The starting design was a nanobody of 118 residues, placed against a DUF304 domain-containing protein from Tsukamurella. Its three complementarity-determining regions (CDRs) lay across a patch of strands and the loops and helices beside them.

Target sequence: MSDLSWPAARIVGRTAIRGYLELGDSHLRFRPAGLAAKMQGAPFAVQLRHLAGAGVVETTGLLRRGKHRLCVTLGDASEQVFDVSRPDEVAAAIRERIPGGAA

Starting nanobody: QVQLQESGGGLVQPGGSLRLSCAASGSTSSINLIGWYRQVPGKERELVATITRRGITNFADSARGRFTISRGNAKNTVYLQMNNLKPEDTAVYYCWSVTWGKYLSKTWGQGTQVTVSS

This is the structural model for those sequences.
Amino acid sequence: MSDLSWPAARIVGRTAIRGYLELGDSHLRFRPAGLAAKMQGAPFAVQLRHLAGAGVVETTGLLRRGKHRLCVTLGDASEQVFDVSRPDEVAAAIRERIPGGAA
Amino acid sequence: QVQLQESGGGLVQPGGSLRLSCAASGSTSSINLIGWYRQVPGKERELVATITRRGITNFADSARGRFTISRGNAKNTVYLQMNNLKPEDTAVYYCWSVTWGKYLSKTWGQGTQVTVSS
Repeated sequence: MSDLSWPAARIVGRTAIRGYLELGDSHLRFRPAGLAAKMQGAPFAVQLRHLAGAGVVETTGLLRRGKHRLCVTLGDASEQVFDVSRPDEVAAAIRERIPGGAA
Repeated sequence: QVQLQESGGGLVQPGGSLRLSCAASGSTSSINLIGWYRQVPGKERELVATITRRGITNFADSARGRFTISRGNAKNTVYLQMNNLKPEDTAVYYCWSVTWGKYLSKTWGQGTQVTVSS
């Protein structure tokens, strides 16, 4: 009963796919919004146990100005990057649900 | 804030074994992911193996079945056990970690040479 959802854009190369980032008890999911995004079939889901961490990264934005985005790191060292409001708060929420304990 | 020091590289014959060590120091409680990359001259670094804070391991296809990754008792040391080594495993091996704080950051060790040659 504690699912969280945020409007977000998933950053893939130079493409931003609008949708919603959803955090449940066991998964982090991205659900694309809009007709074209849904037809492209670009949803994303990962079990929280497979995340290594979540945090804020700075990426190049318009006019080379830095932009703060949410980055989640998976256990295979791959990364998923999202444009979302208050990425530090979203990252903290995700980190709280990653199964913790001694690694 | 995290420092990584590799050791254990060297020269070994094909079919042999080698154990690499990575000692982490500094803010080690902030390490989210730690593991090993390798680099052949003129190529980009490629992932070999990782281990998460929770102990979940991942391996590149070239390493699966031959290499294992583990943490020491104090959990500040990570080991890469390399068995059945082949000439194509020759590379500089780097310890690598992801840490978090206000921002995610990545840290590299200095590298240790592994040479597999008859």

All structures and outcomes described here were computed, not measured. Residues are numbered sequentially along each chain, without an antibody numbering scheme.

In CDR1, L33 rested against target A52, G75 and A77. In CDR2, T50 and N58 hydrogen-bonded to the backbone of target G75, while R54 lay on target P99, near the like charge of target R49. CDR3 set W96 against target A77, W100 against target R95, Y103 against target V56 and H68, and L104 against target G55, V57 and C71. Its K106 formed a salt bridge with target E79. Each trial was made from the best design so far, called the template, and compared with it.

Trial 1 combined R53Y and G55S in CDR2 and was predicted to leave binding about the same. The arginine had only grazed target G101 and A102, whereas the tyrosine lay against G101 and hydrogen-bonded to its backbone. Binder R54 also gained a hydrogen bond to the backbone of target L51, while binder position 55 stayed out of steady contact. The added interactions brought no net benefit, and neither substitution was kept.

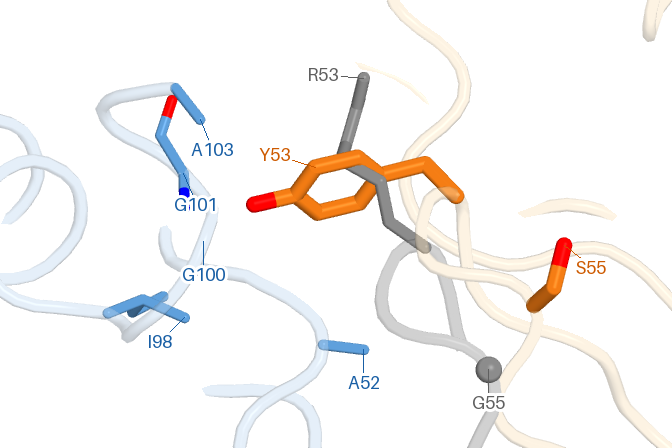
R53Y and G55S near target I98, G100 and G101, with old side chains in gray, new ones in orange and target residues in blue. In every panel, a dashed line is a polar contact in that particular model; only those that persist from model to model count as bonds in the text.

Trial 2, N58L in CDR2 with W100R in CDR3, was expected to reduce affinity greatly. The variant could not be placed reliably on the target. Leucine lacks the amide with which N58 probably bonded to target G75, and arginine would bring a positive charge to where tryptophan had lain against target R95. Either change could have been responsible.

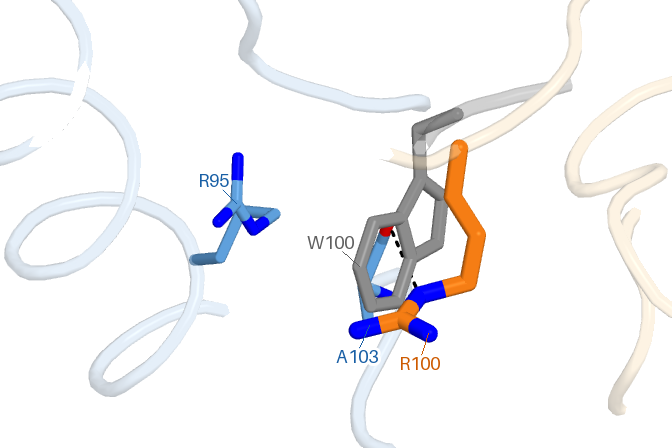
W100R with target R95 and A103.

In trial 3, the CDR2 substitution T50P was computed to be unfavorable. Threonine had hydrogen-bonded to the backbone of target G75, and the proline variant had no dependable binding mode. Proline cannot donate a hydrogen bond and also restricts the backbone, so it may have both removed the bond and distorted its surroundings.

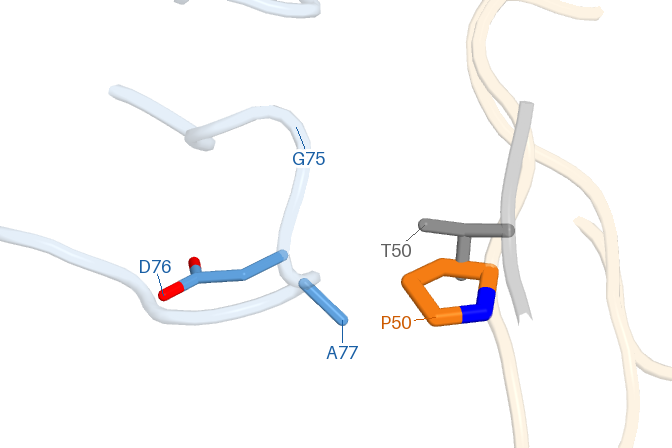
T50P beside target G75, D76 and A77.

Trial 4 paired L33R in CDR1 with W100F and was predicted to impair binding severely. The geometry of the complex became uncertain. A long, charged arginine would plausibly fit poorly where leucine had met target A52, G75 and A77, and phenylalanine would offer target R95 a smaller ring than tryptophan had. The trial did not separate these effects.

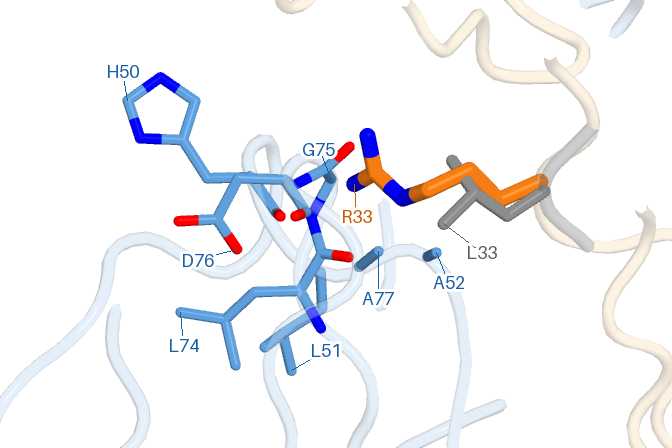
L33R, laid onto the earlier design's pose, among target A52, L74, G75 and A77.

T52V, in CDR2, was computed to be roughly neutral in trial 5. Threonine had only brushed target G75, and valine settled against target A52. The two side chains are nearly the same size and both branch near the backbone, which suggests that the hydroxyl mattered little here. The template kept its threonine.

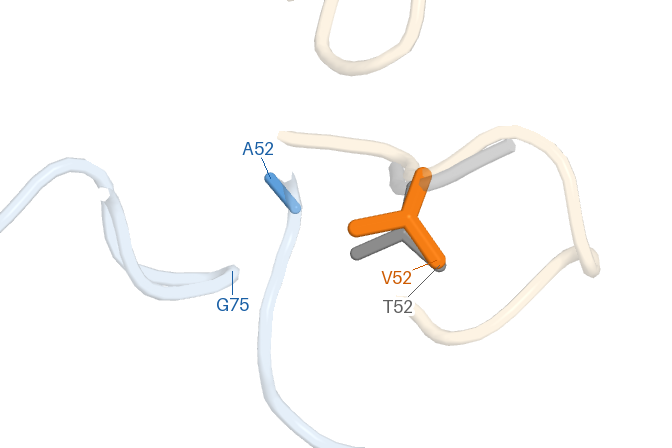
T52V with target A52 and G75.

Trial 6 introduced T50N together with K102L in CDR3, and the variant was expected to be a much weaker binder. No trustworthy placement emerged. Binder T50 had bonded to target G75, whereas K102 had lacked a steady partner. That cast suspicion on position 50, although the pair alone could not establish the cause.

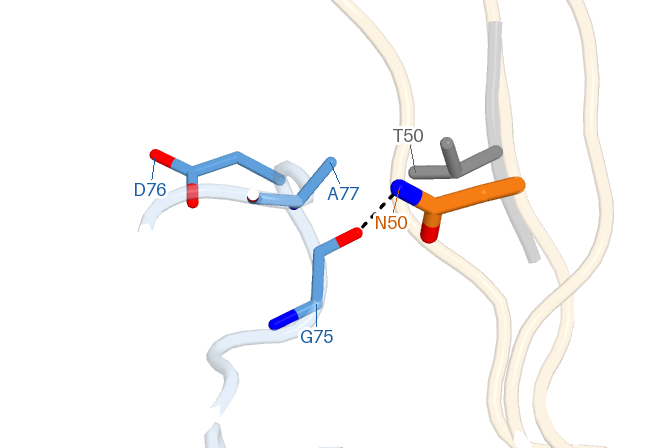
T50N beside target G75, D76 and A77.

With T52S and R54V in trial 7, predicted affinity stayed about level. Serine gave up the threonine's faint contact with target G75. Valine removed the positive charge near target R49 and lay on target G100 instead of P99, while binder K102 gained a main-chain hydrogen bond with target V56. Gains and losses may have cancelled, and the template was unchanged.

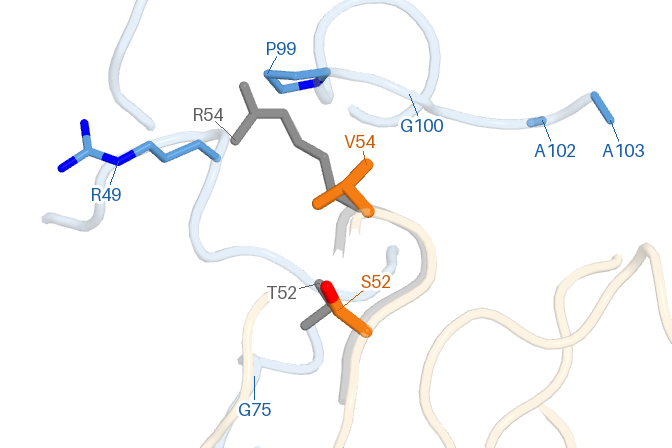
R54V and T52S with target R49, G75, P99 and G100.

Trial 8 made the binder substitution G55L, which was expected to have little effect on affinity. Neither glycine nor leucine held a steady contact with the target. Together with the serine tried earlier, this suggested a tolerant position outside the working interface. The glycine stayed.

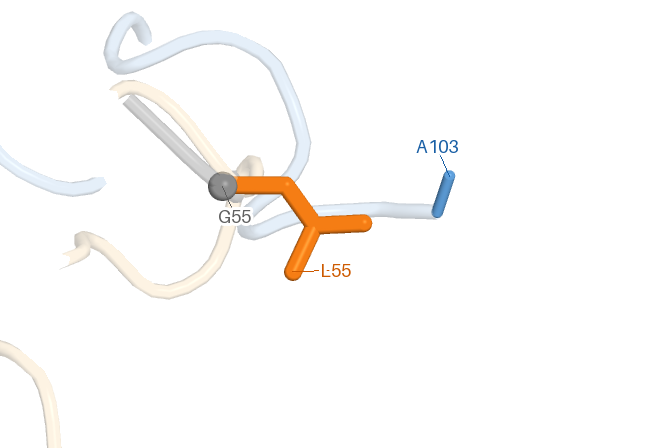
Binder G55L with target A103.

In trial 9, T50N alone was computed to be strongly unfavorable. The bond from threonine to target G75 gave way to a complex with no well-defined arrangement. Asparagine can also form hydrogen bonds, but its polar group sits farther from the backbone, so the site appeared to depend on threonine's particular reach and shape. This substitution was enough to account for the loss in trial 6.

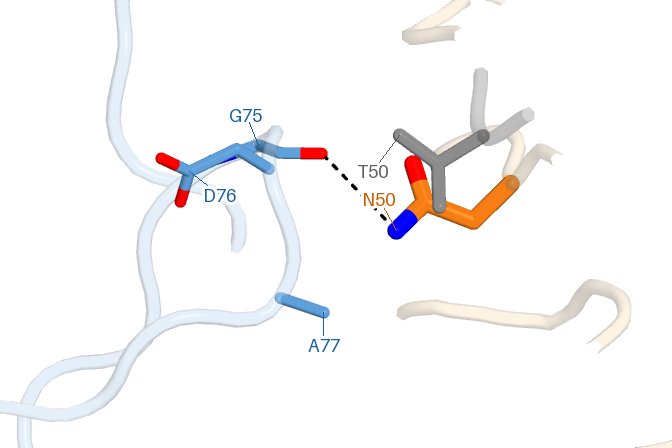
T50N and target residues G75, D76 and A77.

Trial 10 joined T52V to L104A in CDR3 and was predicted to impair binding. The variant's position on the target was uncertain. Since T52V alone had been neutral, L104A was the likely cause. Leucine had covered target G55, V57 and C71, a nonpolar patch on the strands that alanine's methyl group would probably leave largely exposed.

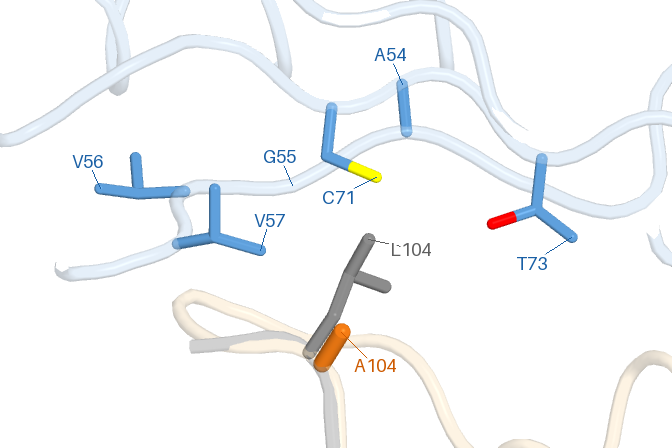
L104A over target G55, V56, V57 and C71.

R54G, in trial 11, was expected to enhance affinity. Arginine had rested on target P99 at the price of approaching target R49. Glycine only skimmed target P99 and G100, and binder T52 now sat against target A52. Relief of charge repulsion probably helped, but valine had also removed the charge, alongside T52S, without a gain. Glycine's small size or flexibility may therefore have mattered too. This variant became the template.

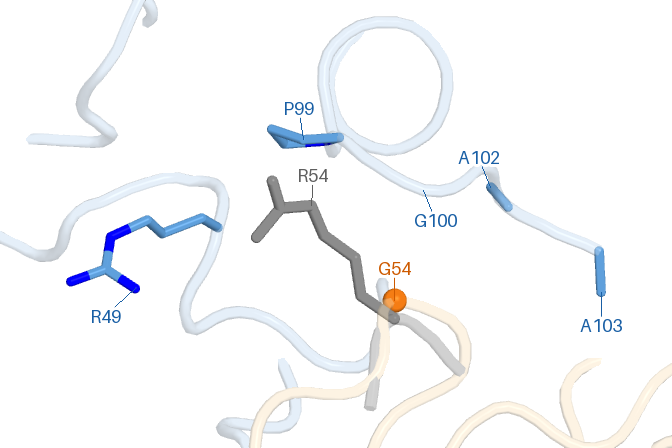
R54G near target R49, P99 and G100.

Trial 12 tested K102A, which was computed to be unfavorable. Lysine and alanine each made only glancing contact with target V56, so the contacts did not explain the loss. The lysine was retained.

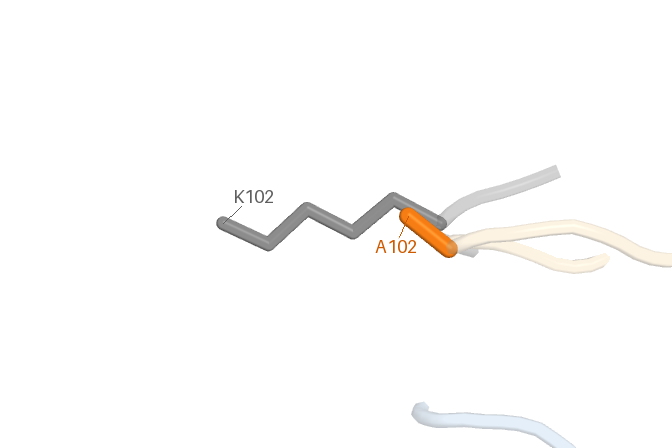
K102A, with no target residue close enough to be drawn.

The G54Y variant of trial 13 was expected to be a weaker binder. Where glycine had hardly touched the target, tyrosine spread over target I98, P99, G100 and G101 and hydrogen-bonded to the G101 backbone. Elsewhere, however, binder Y103 lost its packing against target H68. The bulky ring may have shifted the nanobody, trading a useful contact on the strands for less valuable ones near the target's glycine-rich tail.

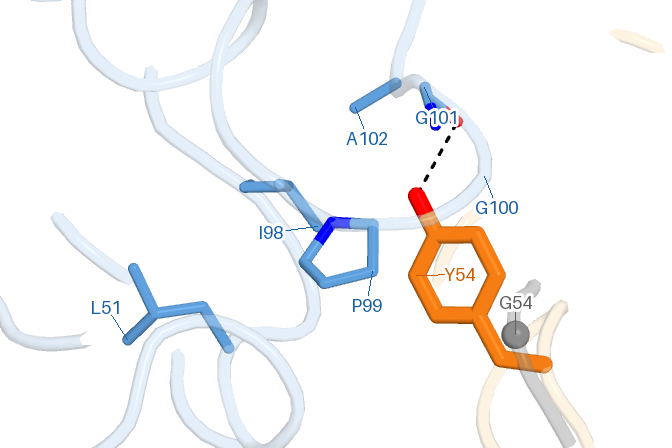
G54Y alongside target I98, P99, G100 and G101.

In trial 14, L33F was predicted to impair binding sharply. Leucine had fitted against target A52, G75 and A77, but with phenylalanine no convincing complex formed. Both residues are hydrophobic, so the difficulty was probably one of shape, with too little room for a rigid aromatic ring so close to the target backbone.

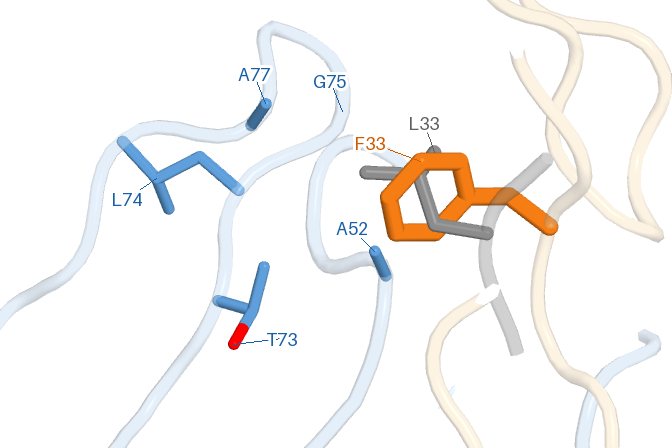
L33F among target A52, T73, G75 and A77.

Trial 15, T52W, was expected to reduce affinity by a wide margin. The template's threonine lay against target A52, while the tryptophan variant could not be positioned with confidence. Valine had been tolerated here, as had serine in a pair, which pointed to a limit on size that the indole exceeded.

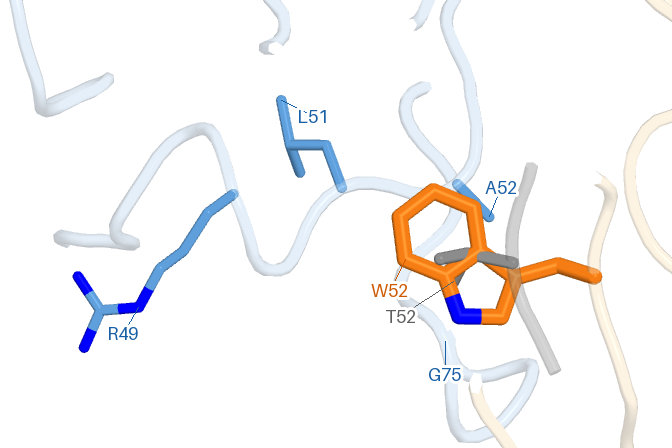
T52W with target R49, L51, A52 and G75.

The CDR1 substitution N32V was predicted to improve binding in trial 16. Asparagine had made only marginal contact with target A52, G53, A102 and A103, whereas valine rested steadily on A52. A compact nonpolar side chain suits an alanine methyl group, and the firmer contact plausibly explained the gain. V32 joined G54 in the template.

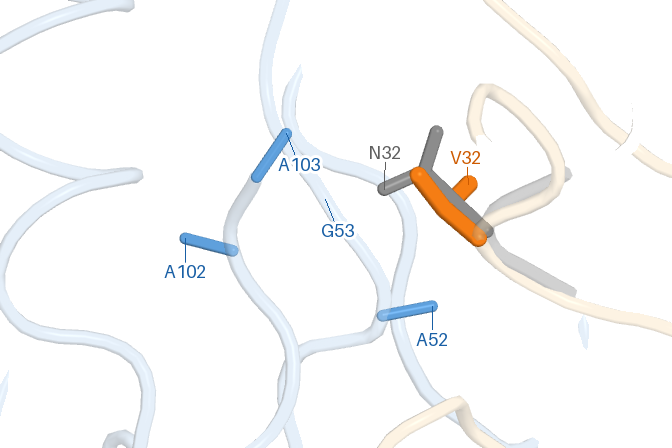
N32V near target A52, G53, A102 and A103.

Trial 17 combined V32D with I56V in CDR2 and was computed to be favorable. Aspartate kept the contact with target A52 and extended it to target G53, with no salt bridge evident. Close fit therefore seemed to matter more than hydrophobicity at binder position 32. At binder position 56, isoleucine and valine alike only grazed target R49 and H50. Neither substitution was tested alone, so the gain belonged to the pair, and both entered the template.

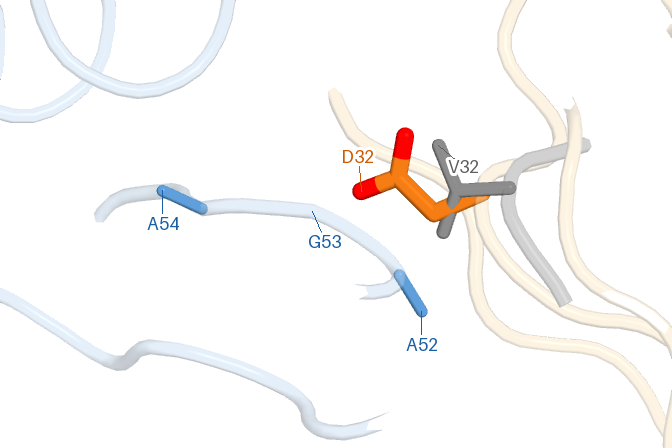
V32D beside target A52, G53 and A54.

In trial 18, L33N gave a design expected to be a far weaker binder. Asparagine still touched target A52 and formed hydrogen bonds to the backbone of target L74 and G75, but it lost leucine's packing against G75 and A77. An amide must shed water to enter an interface, and the new bonds probably failed to repay both that cost and the lost nonpolar contact. Leucine was retained.

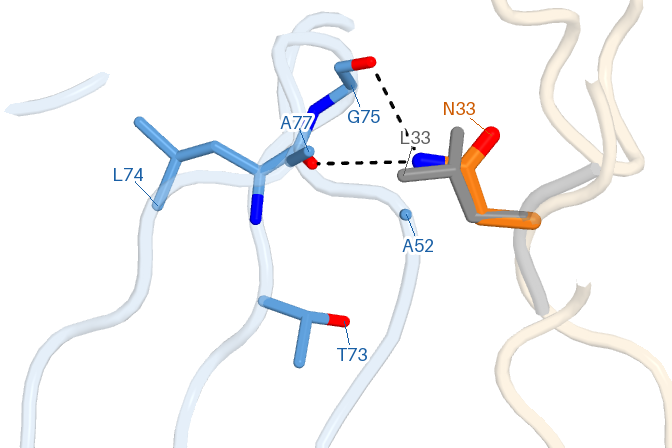
L33N among target A52, L74, G75 and A77.

The best design overall was that of trial 17, which differed from the start by N32D, R54G and I56V. It was expected to be a much stronger binder than the starting nanobody, and its interface was predicted with confidence.

Final nanobody: QVQLQESGGGLVQPGGSLRLSCAASGSTSSIDLIGWYRQVPGKERELVATITRGGVTNFADSARGRFTISRGNAKNTVYLQMNNLKPEDTAVYYCWSVTWGKYLSKTWGQGTQVTVSS

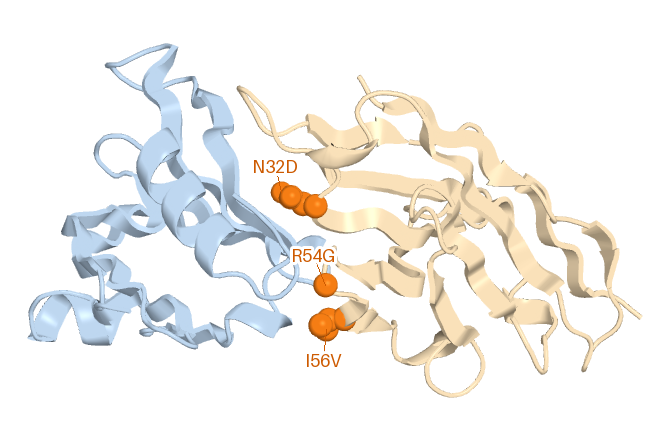
The whole final complex, with the target in pale blue, the binder in pale orange and the side chains that differ from the start as orange spheres.

Taken together, the predictions favored a close fit around target A52 and the turn from G75 to A77. On the binder, this meant leucine at position 33 for nonpolar packing, threonine at 50 for a hydrogen bond to the target backbone, and a small side chain at 52. At the rim, they favored glycine at binder position 54 and a compact residue at 32 able to lie against target A52, with aspartate doing best when accompanied by V56. Binder L104 appeared to be needed to cover the nonpolar strand patch, and K102 was preferred to alanine for reasons that remained unclear. The best design also kept N58 on target G75 and D76, W96 on target A77, W100 on target R95, Y103 on target H68 and K106 paired with target E79, though none of these was tested singly.

The predictions argued against aromatic or polar replacements at binder position 33, proline or asparagine at 50, large rings at 52 or 54, and probably a positive charge near target R49. Extra hydrogen bonds and added contact with the target's tail were not enough in themselves to improve predicted affinity, and designs that gained them at the expense of existing packing fared worse.